# Fitting an antibody to an Alternaria cyanovirin-N domain

The target, a cyanovirin-N domain-containing protein from Alternaria, presents a site where nonpolar side chains lie among acidic and basic ones on loops and strands. Covering nonpolar surface is generally favorable, but stripping water from neighboring charges is costly unless they find new partners. The binder facing this problem is an antibody Fv. Every structure and outcome here is a computational prediction, not a measurement.

Target sequence: MQFSTTALAIISAFIASSNAAGTLSFTISTCSACSTASGCLIERLENLPANRCIRIFDGNKSLVITAVANPSCKVNLFTSSDCSESETPEVHQKIGVCDEFSPKNSYMITC

Starting design: VH: QVQLVQSGAEVKKPGASVKVSCKAFGYNISDVHIHWVRQAPGQGLEWVGWIKHDNGDTNYAQKFQGRVTMTRDTSISTAYMELSRLRSDDTAVYYCARLGWGSYPSNIWGQGTMVTVSS VL: DIQMTQSPSSVSASVGDRVTIACRASESIGAYLNWYQQRPGKAPQLLIYAADILLSGVPSRFSGSGSGTDFTLTINSLQPEDFATYYCQQDLSDPFTFGGGTKLEIK

Predicted complex (target, then binder):
């Protein structure tokens, strides 16, 4: 079995993927109040790309935005699992503020 | 520190059953799916199924329907997988994991439990 | 069930090489594709989720691409620790099927 030598096209893909990362970071908790108590699962989602639908599978109740590339970046939370264009998302934009919500099934970052 | 810790290795005869435990430390798994994945020696990963910890809902791969039962004990944050009517090709390492769907949070694996089925 | 086909099944390569591993889904899975690394005797570890998003702490020499049915994992400038088995997995729908794996061996 031989490995591929298709370097040039893949280099373009690498650059695009790197440039898409790093617009917003947030933590998300399975508990209210962004709690770090034992029994709560905190997930750190760092340097996320904008305009990408990402599914949330397990329970979630609160988040805090920890970093943004610019002040217009926001987290859009959806009850659909595919960031449906027909759904008006729940928007979270304040940095360092714990926001509570009923569990959602997908999110997208927009700036 | 978040961990999934599994029960120890098992040696079984064909026709027997095995029950593997998976205990969560450092977080509440009530709102999560615990997945079971096995790997026969020298082979790839094979998804067995999941159990949702809070309500006991399960979903099994078709290959295991009728032979696998997943349960949990919410009071001790522990999931179980029982496989019955064992045969030699069930010899594998059995992992529990939080896999999730498309999210970074879904990468917590137990250490694996070797189950050997031999006469 | 969605079948995941990986190729090649094994690759021999040297430190510093570029390696590309392919994964094909039997039907469209959008970008719901994960890549795992498994070292001998260890549980798998997630490298990439949502087709091309690296987990924090994963070296930038790893990258993923693709959507729909055709996906690739690329490792630029292989390091000694990269010699392991790699699996793709779809997480669009149950059962969450894995590819057959690609064993990356030192030449």
């Amino acid at each position: 079995m031989q490995f591929s030598t298709t370097a040039l096209a893949i280099i373009s893909a690498f650059i695009a993927s790197s440039n898409a990362a790093g617009t917003l970071s947030f933590t998300i908790s399975t508990c209210s109040a962004c709690s770090t108590a034992s029994g709560c699962l905190i997930e750190r989602l760092e340097n996320l790309p904008a305009n990408r639908c990402i599914r949330i599978f397990d329970g979630n109740k609160s988040l805090v935005i920890t970093a943004v590339a610019n002040p217009s970046c926001k987290v859009n939370l959806f009850t659909s699992s595919d960031c449906s264009e027909s759904e008006t998302p729940e928007v979270h934009q304040k940095i360092g503020v714990c926001d509570e919500f009923s569990p959602k099934n997908s999110y997208m970052i927009t700036c | 520190q978040v961990q999934l810790v599994q029960s120890g290795a098992e040696v079984k005869k064909p026709g027997a059953s095995v029950k593997v435990s998976c205990k969560a430390f450092g977080y509440n798994i009530s709102d999560v799916h615990i997945h079971w994945v096995r790997q026969a020696p020298g082979q790839g990963l094979e998804w067995v199924g999941w159990i949702k910890h809070d309500n006991g809902d399960t979903n099994y791969a078709q290959k295991f329907q009728g032979r696998v039962t997943m349960t949990r004990d919410t009071s001790i944050s522990t999931a179980y997988m029982e496989l019955s009517r064992l045969r030699s090709d069930d010899t594998a390492v059995y992992y529990c994991a939080r896999l999730g769907w498309g999210s970074y949070p879904s990468n917590i694996w137990g250490q694996g439990t070797m189950v050997t089925v031999s006469s | 069930d969605i079948q995941m086909t990986q190729s090649p099944s094994s690759v021999s390569a040297s430190v510093g090489d570029r390696v590309t591993i392919a994964c094909r889904a039997s039907e469209s899975i959008g970008a719901y594709l994960n890549w795992y690394q498994q070292r001998p005797g260890k549980a798998p570890q997630l490298l990439i989720y949502a087709a091309d998003i690296l987990l924090s702490g994963v070296p930038s020499r790893f990258s993923g691409s693709g959507s729909g049915t055709d996906f690739t994992l690329t490792i630029n400038s292989l390091q000694p620790e990269d010699f392991a088995t790699y699996y793709c997995q779809q997480d669009l729908s149950d059962p969450f099927t894995f590819g057959g794996g690609t064993k990356l061996e030192i030449k």

Binder residues carry HC (heavy chain) or LC (light chain), and all others belong to the target. Numbering is sequential along each chain and follows no antibody scheme. Each variant builds on the best design so far, initially the starting design.

## 1. HC R98->I

HC R98, in CDR-H3, rests against target L41 and forms a salt bridge with E43. With isoleucine, predicted engagement of the target wanes. No reliable pose emerges, but the lost charge pairing is a likely cause.

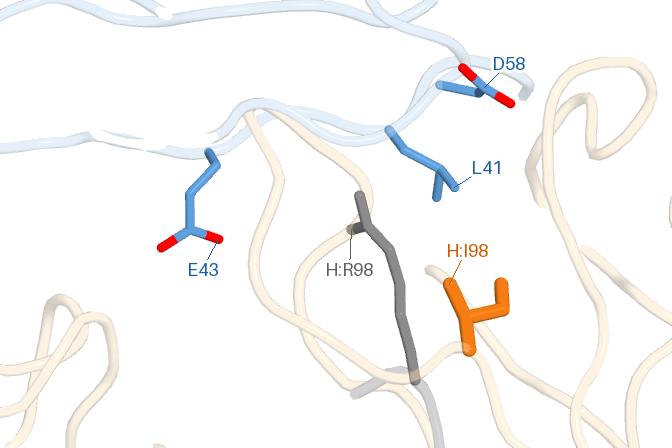
HC R98->I near target L41, E43 and D58, with the old side chain gray, the new one orange and target residues blue. Each close-up shows one of several predicted models, with close polar atoms joined by dashes; the description keeps to bonds found in a majority of the models.

## 2. HC H33->Y

In CDR-H1, HC H33 lies against F57 and hydrogen-bonds with D58. Computed affinity worsens with tyrosine. Its placement is uncertain, though the larger ring may crowd this spot.

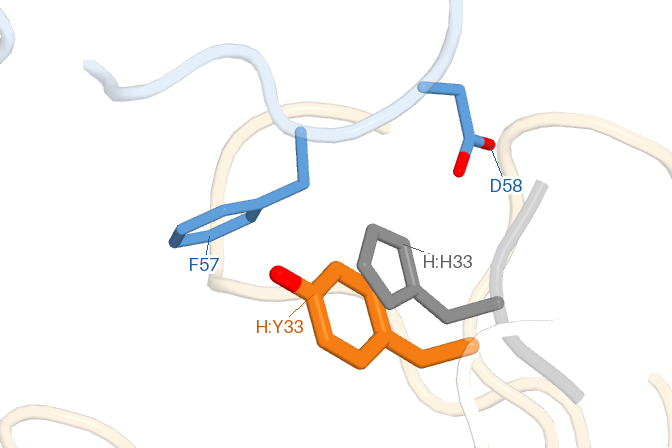
HC H33->Y beside target F57 and D58.

## 3. LC S93->F

LC S93, in CDR-L3, only grazes R55. Phenylalanine appears to compromise predicted binding severely. The old contact does not explain so large a loss, and there is no dependable pose to inspect.

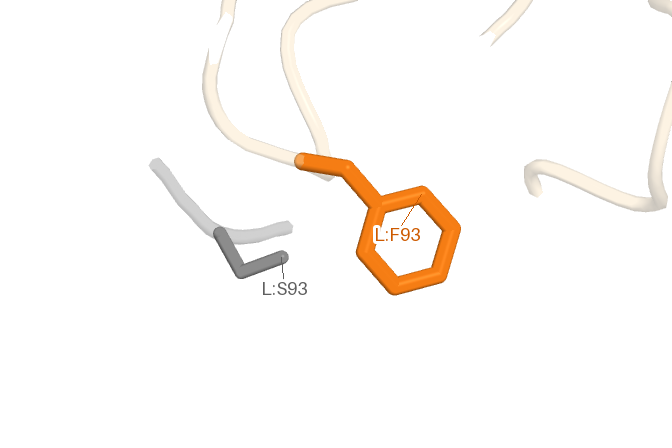
LC S93->F, with no target residue near enough to draw.

## 4. HC N28->Y, HC W101->R and HC Y104->S

HC N28 in CDR-H1 brushes G39. In CDR-H3, HC W101 lies against R55 and F57, and HC Y104 against L45. For this variant, modelled binding deteriorates, and the pose is unresolved. Lost aromatic packing could be responsible, but the substitutions are not separated here.

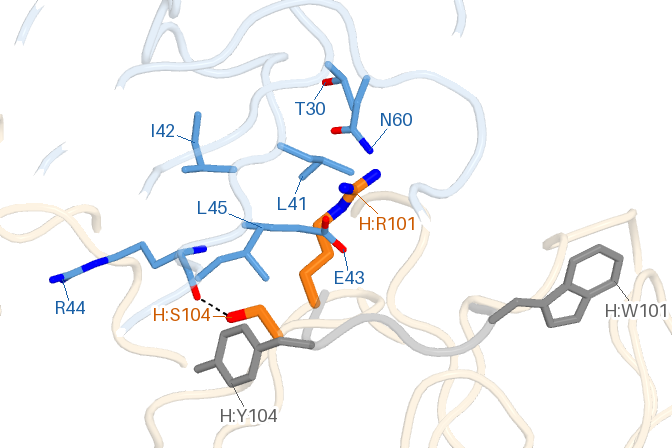
HC Y104->S and HC W101->R with target residues including L41, E43 and L45.

## 5. LC S56->G

LC S56, in CDR-L2, hydrogen-bonds to E46. Predicted binding with glycine is essentially preserved. The pose shifts and the position loses steady contact, suggesting that this hydrogen bond is dispensable. The substitution is not kept.

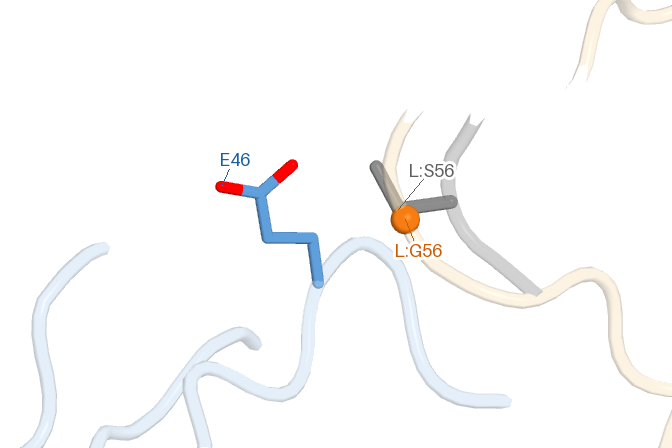
LC S56->G near target E46.

## 6. HC Y27->Q

HC Y27, in CDR-H1, leans on L41. With glutamine, the binder is expected to hold the target less avidly. The new contacts are uncertain, but a polar amide is plausibly a poor partner for leucine.

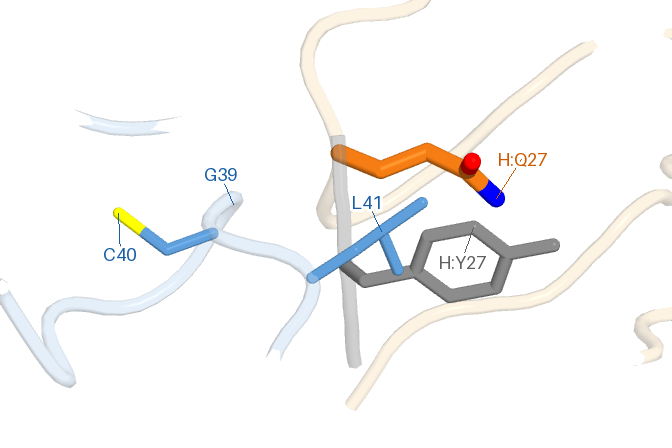
HC Y27->Q near target G39, C40 and L41.

## 7. HC G102->Q

HC G102, in CDR-H3, lightly touches I54 and R55. Modelled engagement wanes with glutamine, and no trustworthy pose results. The loop may need glycine's small size or backbone freedom.

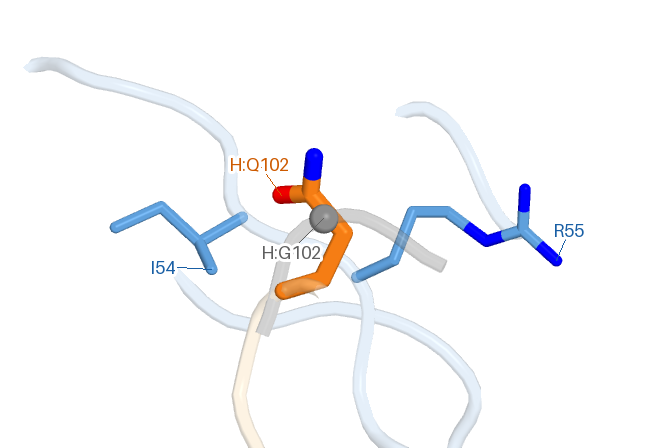
HC G102->Q beside target I54 and R55.

## 8. HC G26->K

HC G26, in CDR-H1, has no lasting contact with the target. Computed affinity is roughly maintained with lysine. The lysine also stays clear, which probably explains the tolerance, although HC Y104 gains packing against T30 and N60. The substitution is not kept.

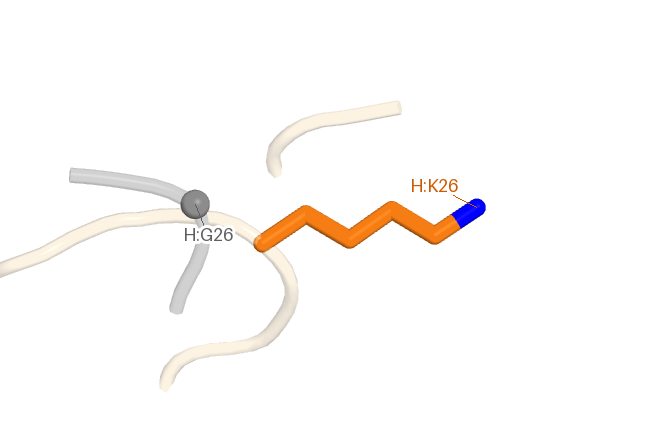
HC G26->K, with no target residue near enough to draw.

## 9. HC W101->R

HC W101, which covers R55 and F57, now changes alone. Arginine appears to compromise predicted binding severely. The pose is unreliable, but the substitution plausibly removes nonpolar packing and brings positive charge near R55. The contacts do not explain why variant 4, which includes it, suffers less.

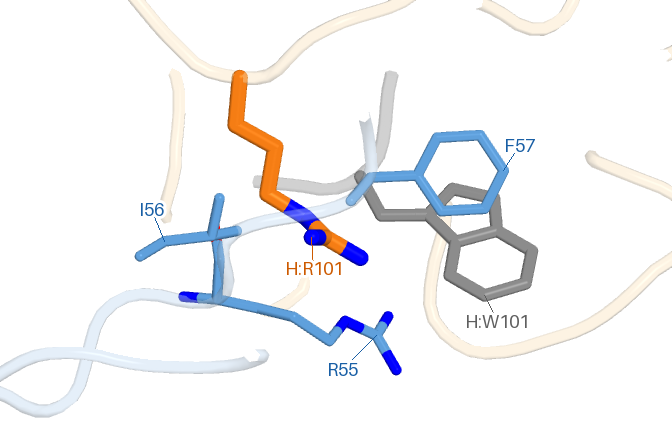
HC W101->R laid onto the earlier design's pose, with target R55, I56 and F57.

## 10. HC G102->H, LC D52->T and LC S56->Y

HC G102 skims I54 and R55. In CDR-L2, LC D52 forms a salt bridge with target R52, and LC S56 hydrogen-bonds to E46. Modelled binding deteriorates sharply, leaving no credible pose. Replacing the glycine again may hurt, as may losing the salt bridge, but blame cannot be divided. The starting design remains the best design so far.

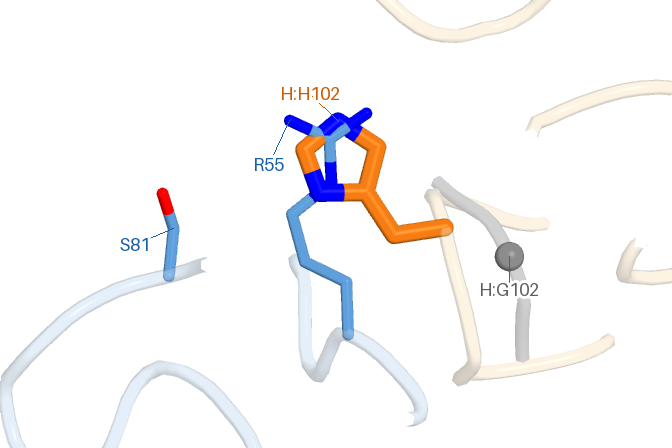
HC G102->H laid onto the earlier design's pose, with target R55 and S81.

## 11. HC H33->D

HC H33, which contacts F57 and hydrogen-bonds with D58, becomes aspartate. Predicted binding is greatly improved, making this the best design so far.

The pose shifts, and HC D33 keeps the F57 contact without the hydrogen bonds to D58. HC D31 now meets T30, while in CDR-H2, HC W50 reaches F57 and HC H53 reaches D58. Charge is an unlikely explanation for an acid helping near another acid. Given the result with tyrosine, a smaller side chain may instead let the surrounding loops settle against the target.

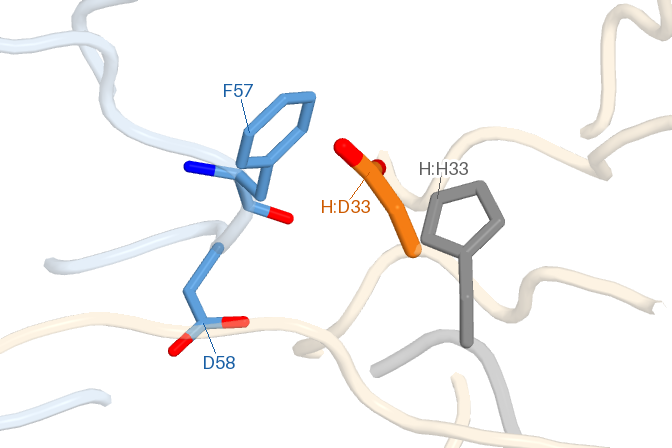
HC H33->D beside target F57 and D58.

## 12. LC D91->P

In the shifted pose, LC D91 of CDR-L3 makes a backbone hydrogen bond to R55 and touches F57. With proline, the binder is expected to bind less avidly. These contacts survive and HC L99 gains packing against F57, so the contacts do not explain the decline.

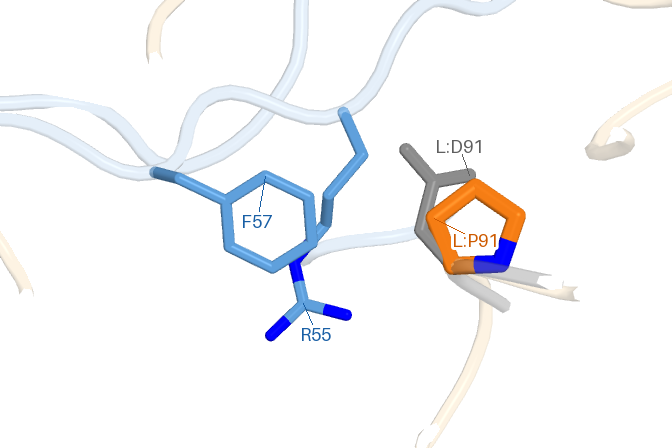
LC D91->P beside target R55 and F57.

## 13. HC G26->A, HC I108->V and LC Y32->A

HC G26 now brushes G39 and C40, HC I108 in CDR-H3 grazes L41, and LC Y32 in CDR-L1 lies against C53 and R55. Predicted engagement persists about unchanged. None of the new residues holds a steady contact. Gains elsewhere may compensate: HC L99 meets F57, HC G100 bonds to it backbone to backbone, and HC W101 reaches F26. These substitutions are not kept.

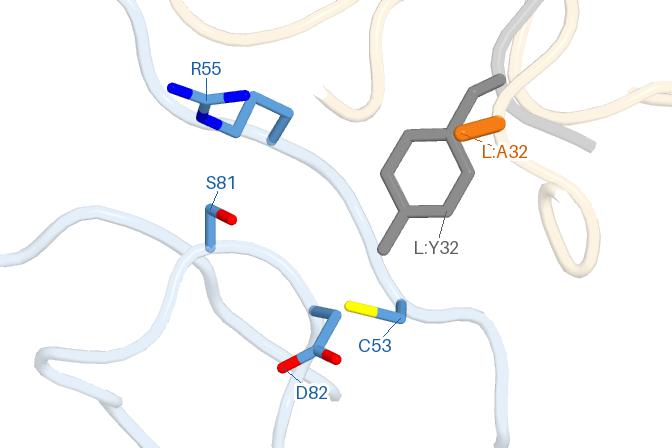
LC Y32->A near target C53, R55, S81 and D82.

## 14. HC P105->M, HC S106->T and LC F96->D

In CDR-H3, HC P105 skims I42 and E43, and HC S106 just reaches E43. LC F96, in CDR-L3, sits against R55 and F57. Computed affinity worsens greatly.

HC T106 packs and hydrogen-bonds with E43, HC H53 bonds to the G59 backbone, and HC Y104 meets R44. However, HC M105 and LC D96 make no lasting contact. Trading an aromatic ring for a charge beside F57 is a plausible cause, though it is not tested alone.

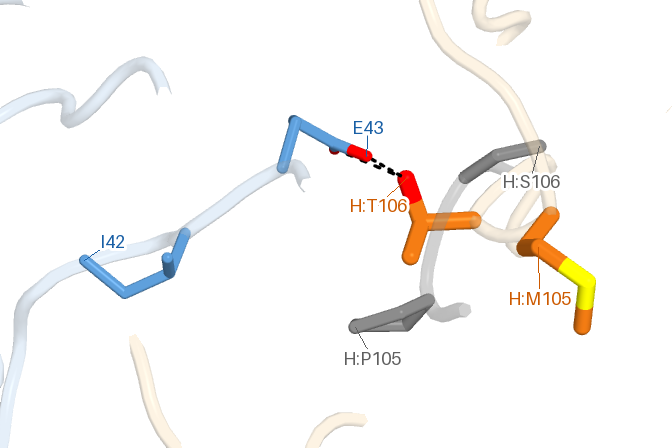
HC S106->T and HC P105->M near target I42 and E43.

## 15. HC W101->L, HC P105->T and LC A31->H

HC W101 now lies among L45, I56, F57 and Y107. HC P105 skims I42 and E43, and LC A31 in CDR-L1 grazes R52. Together, the substitutions appear to boost predicted binding, and all are carried forward.

HC L101 nestles against I28, E43, L45 and I56, HC T105 still only brushes I42 and E43, and LC H31 rests on R52. Unlike arginine, leucine keeps HC position 101 nonpolar, which probably suits this largely hydrophobic patch. No single substitution can be given the credit.

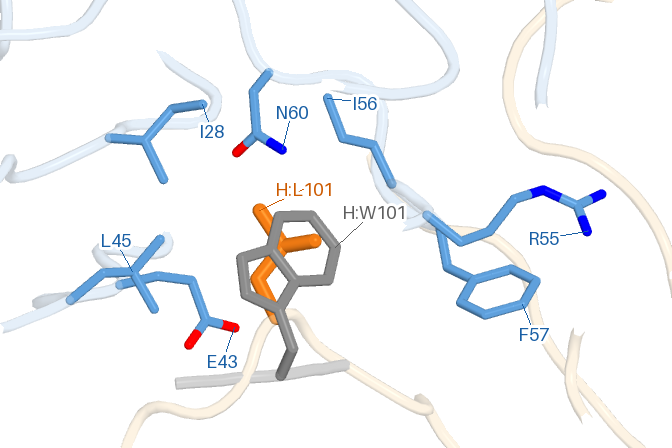
HC W101->L with target residues including I28, E43, L45 and I56.

## 16. HC Y27->V

HC Y27 still leans on L41. With valine, modelled binding stays about the same, and the substitution is not kept. Valine only grazes G39 and L41. HC D33 trades its backbone hydrogen bond with F57 for one with D58, approaching that like charge, and HC H35 loses contact with F57. Nonpolar character may matter more than size at HC position 27, although glutamine was tried in a different background.

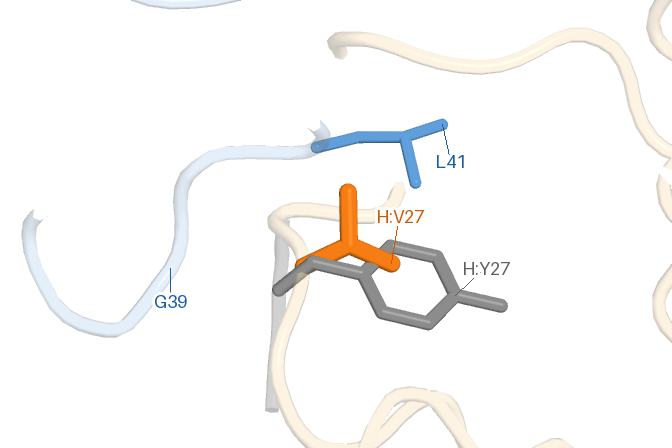
HC Y27->V near target G39 and L41.

## 17. LC Y32->F

LC Y32 lies against C53 and R55 and hydrogen-bonds to the S81 backbone. Predicted binding with phenylalanine is improved, and the substitution is kept.

The ring retains C53 and R55, loses the hydrogen bond and adds packing against D82. HC L99 meets F57, while HC D33 moves its backbone hydrogen bond from F57 to D58 despite their like charges. Removing the hydroxyl may let the ring seat better, although variant 13 suggests that a ring is not essential.

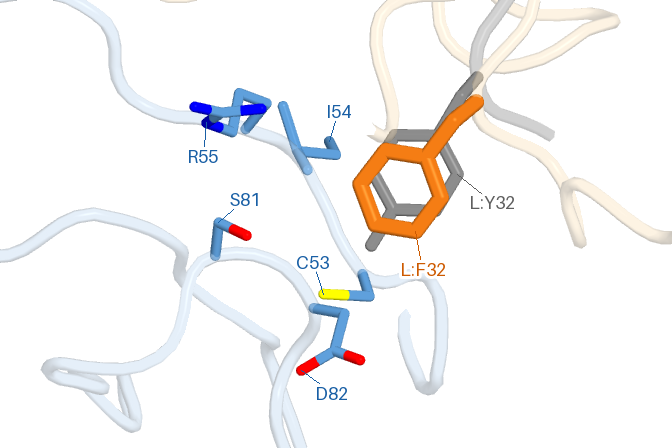
LC Y32->F with target C53, I54, R55, S81 and D82.

## What this target wants from a binder

The best design overall carries HC H33->D, HC W101->L, HC P105->T, LC A31->H and LC Y32->F. Its interface is modelled with confidence, and its predicted binding is far better than that of the starting design.

Final design: VH: QVQLVQSGAEVKKPGASVKVSCKAFGYNISDVDIHWVRQAPGQGLEWVGWIKHDNGDTNYAQKFQGRVTMTRDTSISTAYMELSRLRSDDTAVYYCARLGLGSYTSNIWGQGTMVTVSS VL: DIQMTQSPSSVSASVGDRVTIACRASESIGHFLNWYQQRPGKAPQLLIYAADILLSGVPSRFSGSGSGTDFTLTINSLQPEDFATYYCQQDLSDPFTFGGGTKLEIK

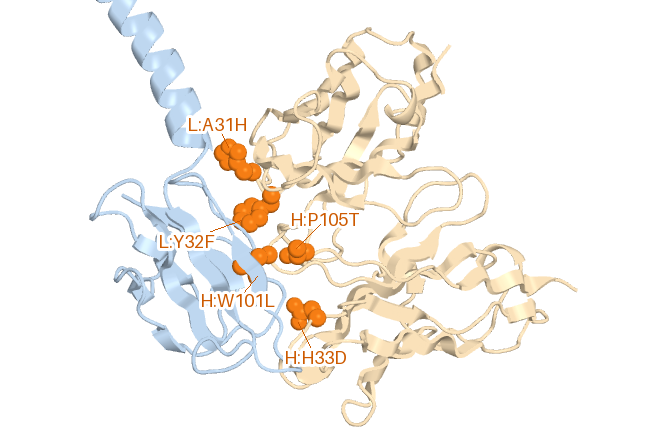
The final complex, with the target pale blue, the binder pale orange and side chains that differ from the start as orange spheres.

The predictions favor surrounding target F57 with aromatic and aliphatic side chains, including HC W50, HC L99 and LC F96, with a compact residue at HC position 33. They also favor nonpolar partners at HC position 101, for the patch around L45 and I56, and at HC position 27, for L41.

The target's charges find partners in the final model. HC R98 pairs with E43 and D58, and HC S103, HC T105 and HC S106 hydrogen-bond to E43. LC D52 and LC H31 meet R52. Target R55 takes backbone hydrogen bonds from CDR-L3 and lies against LC position 32, where phenylalanine is preferred to tyrosine.

The predictions argue against replacing HC R98 with a nonpolar residue, adding bulk at HC positions 33 and 102 or LC position 93, and placing proline at LC position 91. They also disfavor glutamine at HC position 27, arginine at HC position 101 and, less certainly, aspartate at LC position 96, each of which puts a polar group where the target offers nonpolar surface.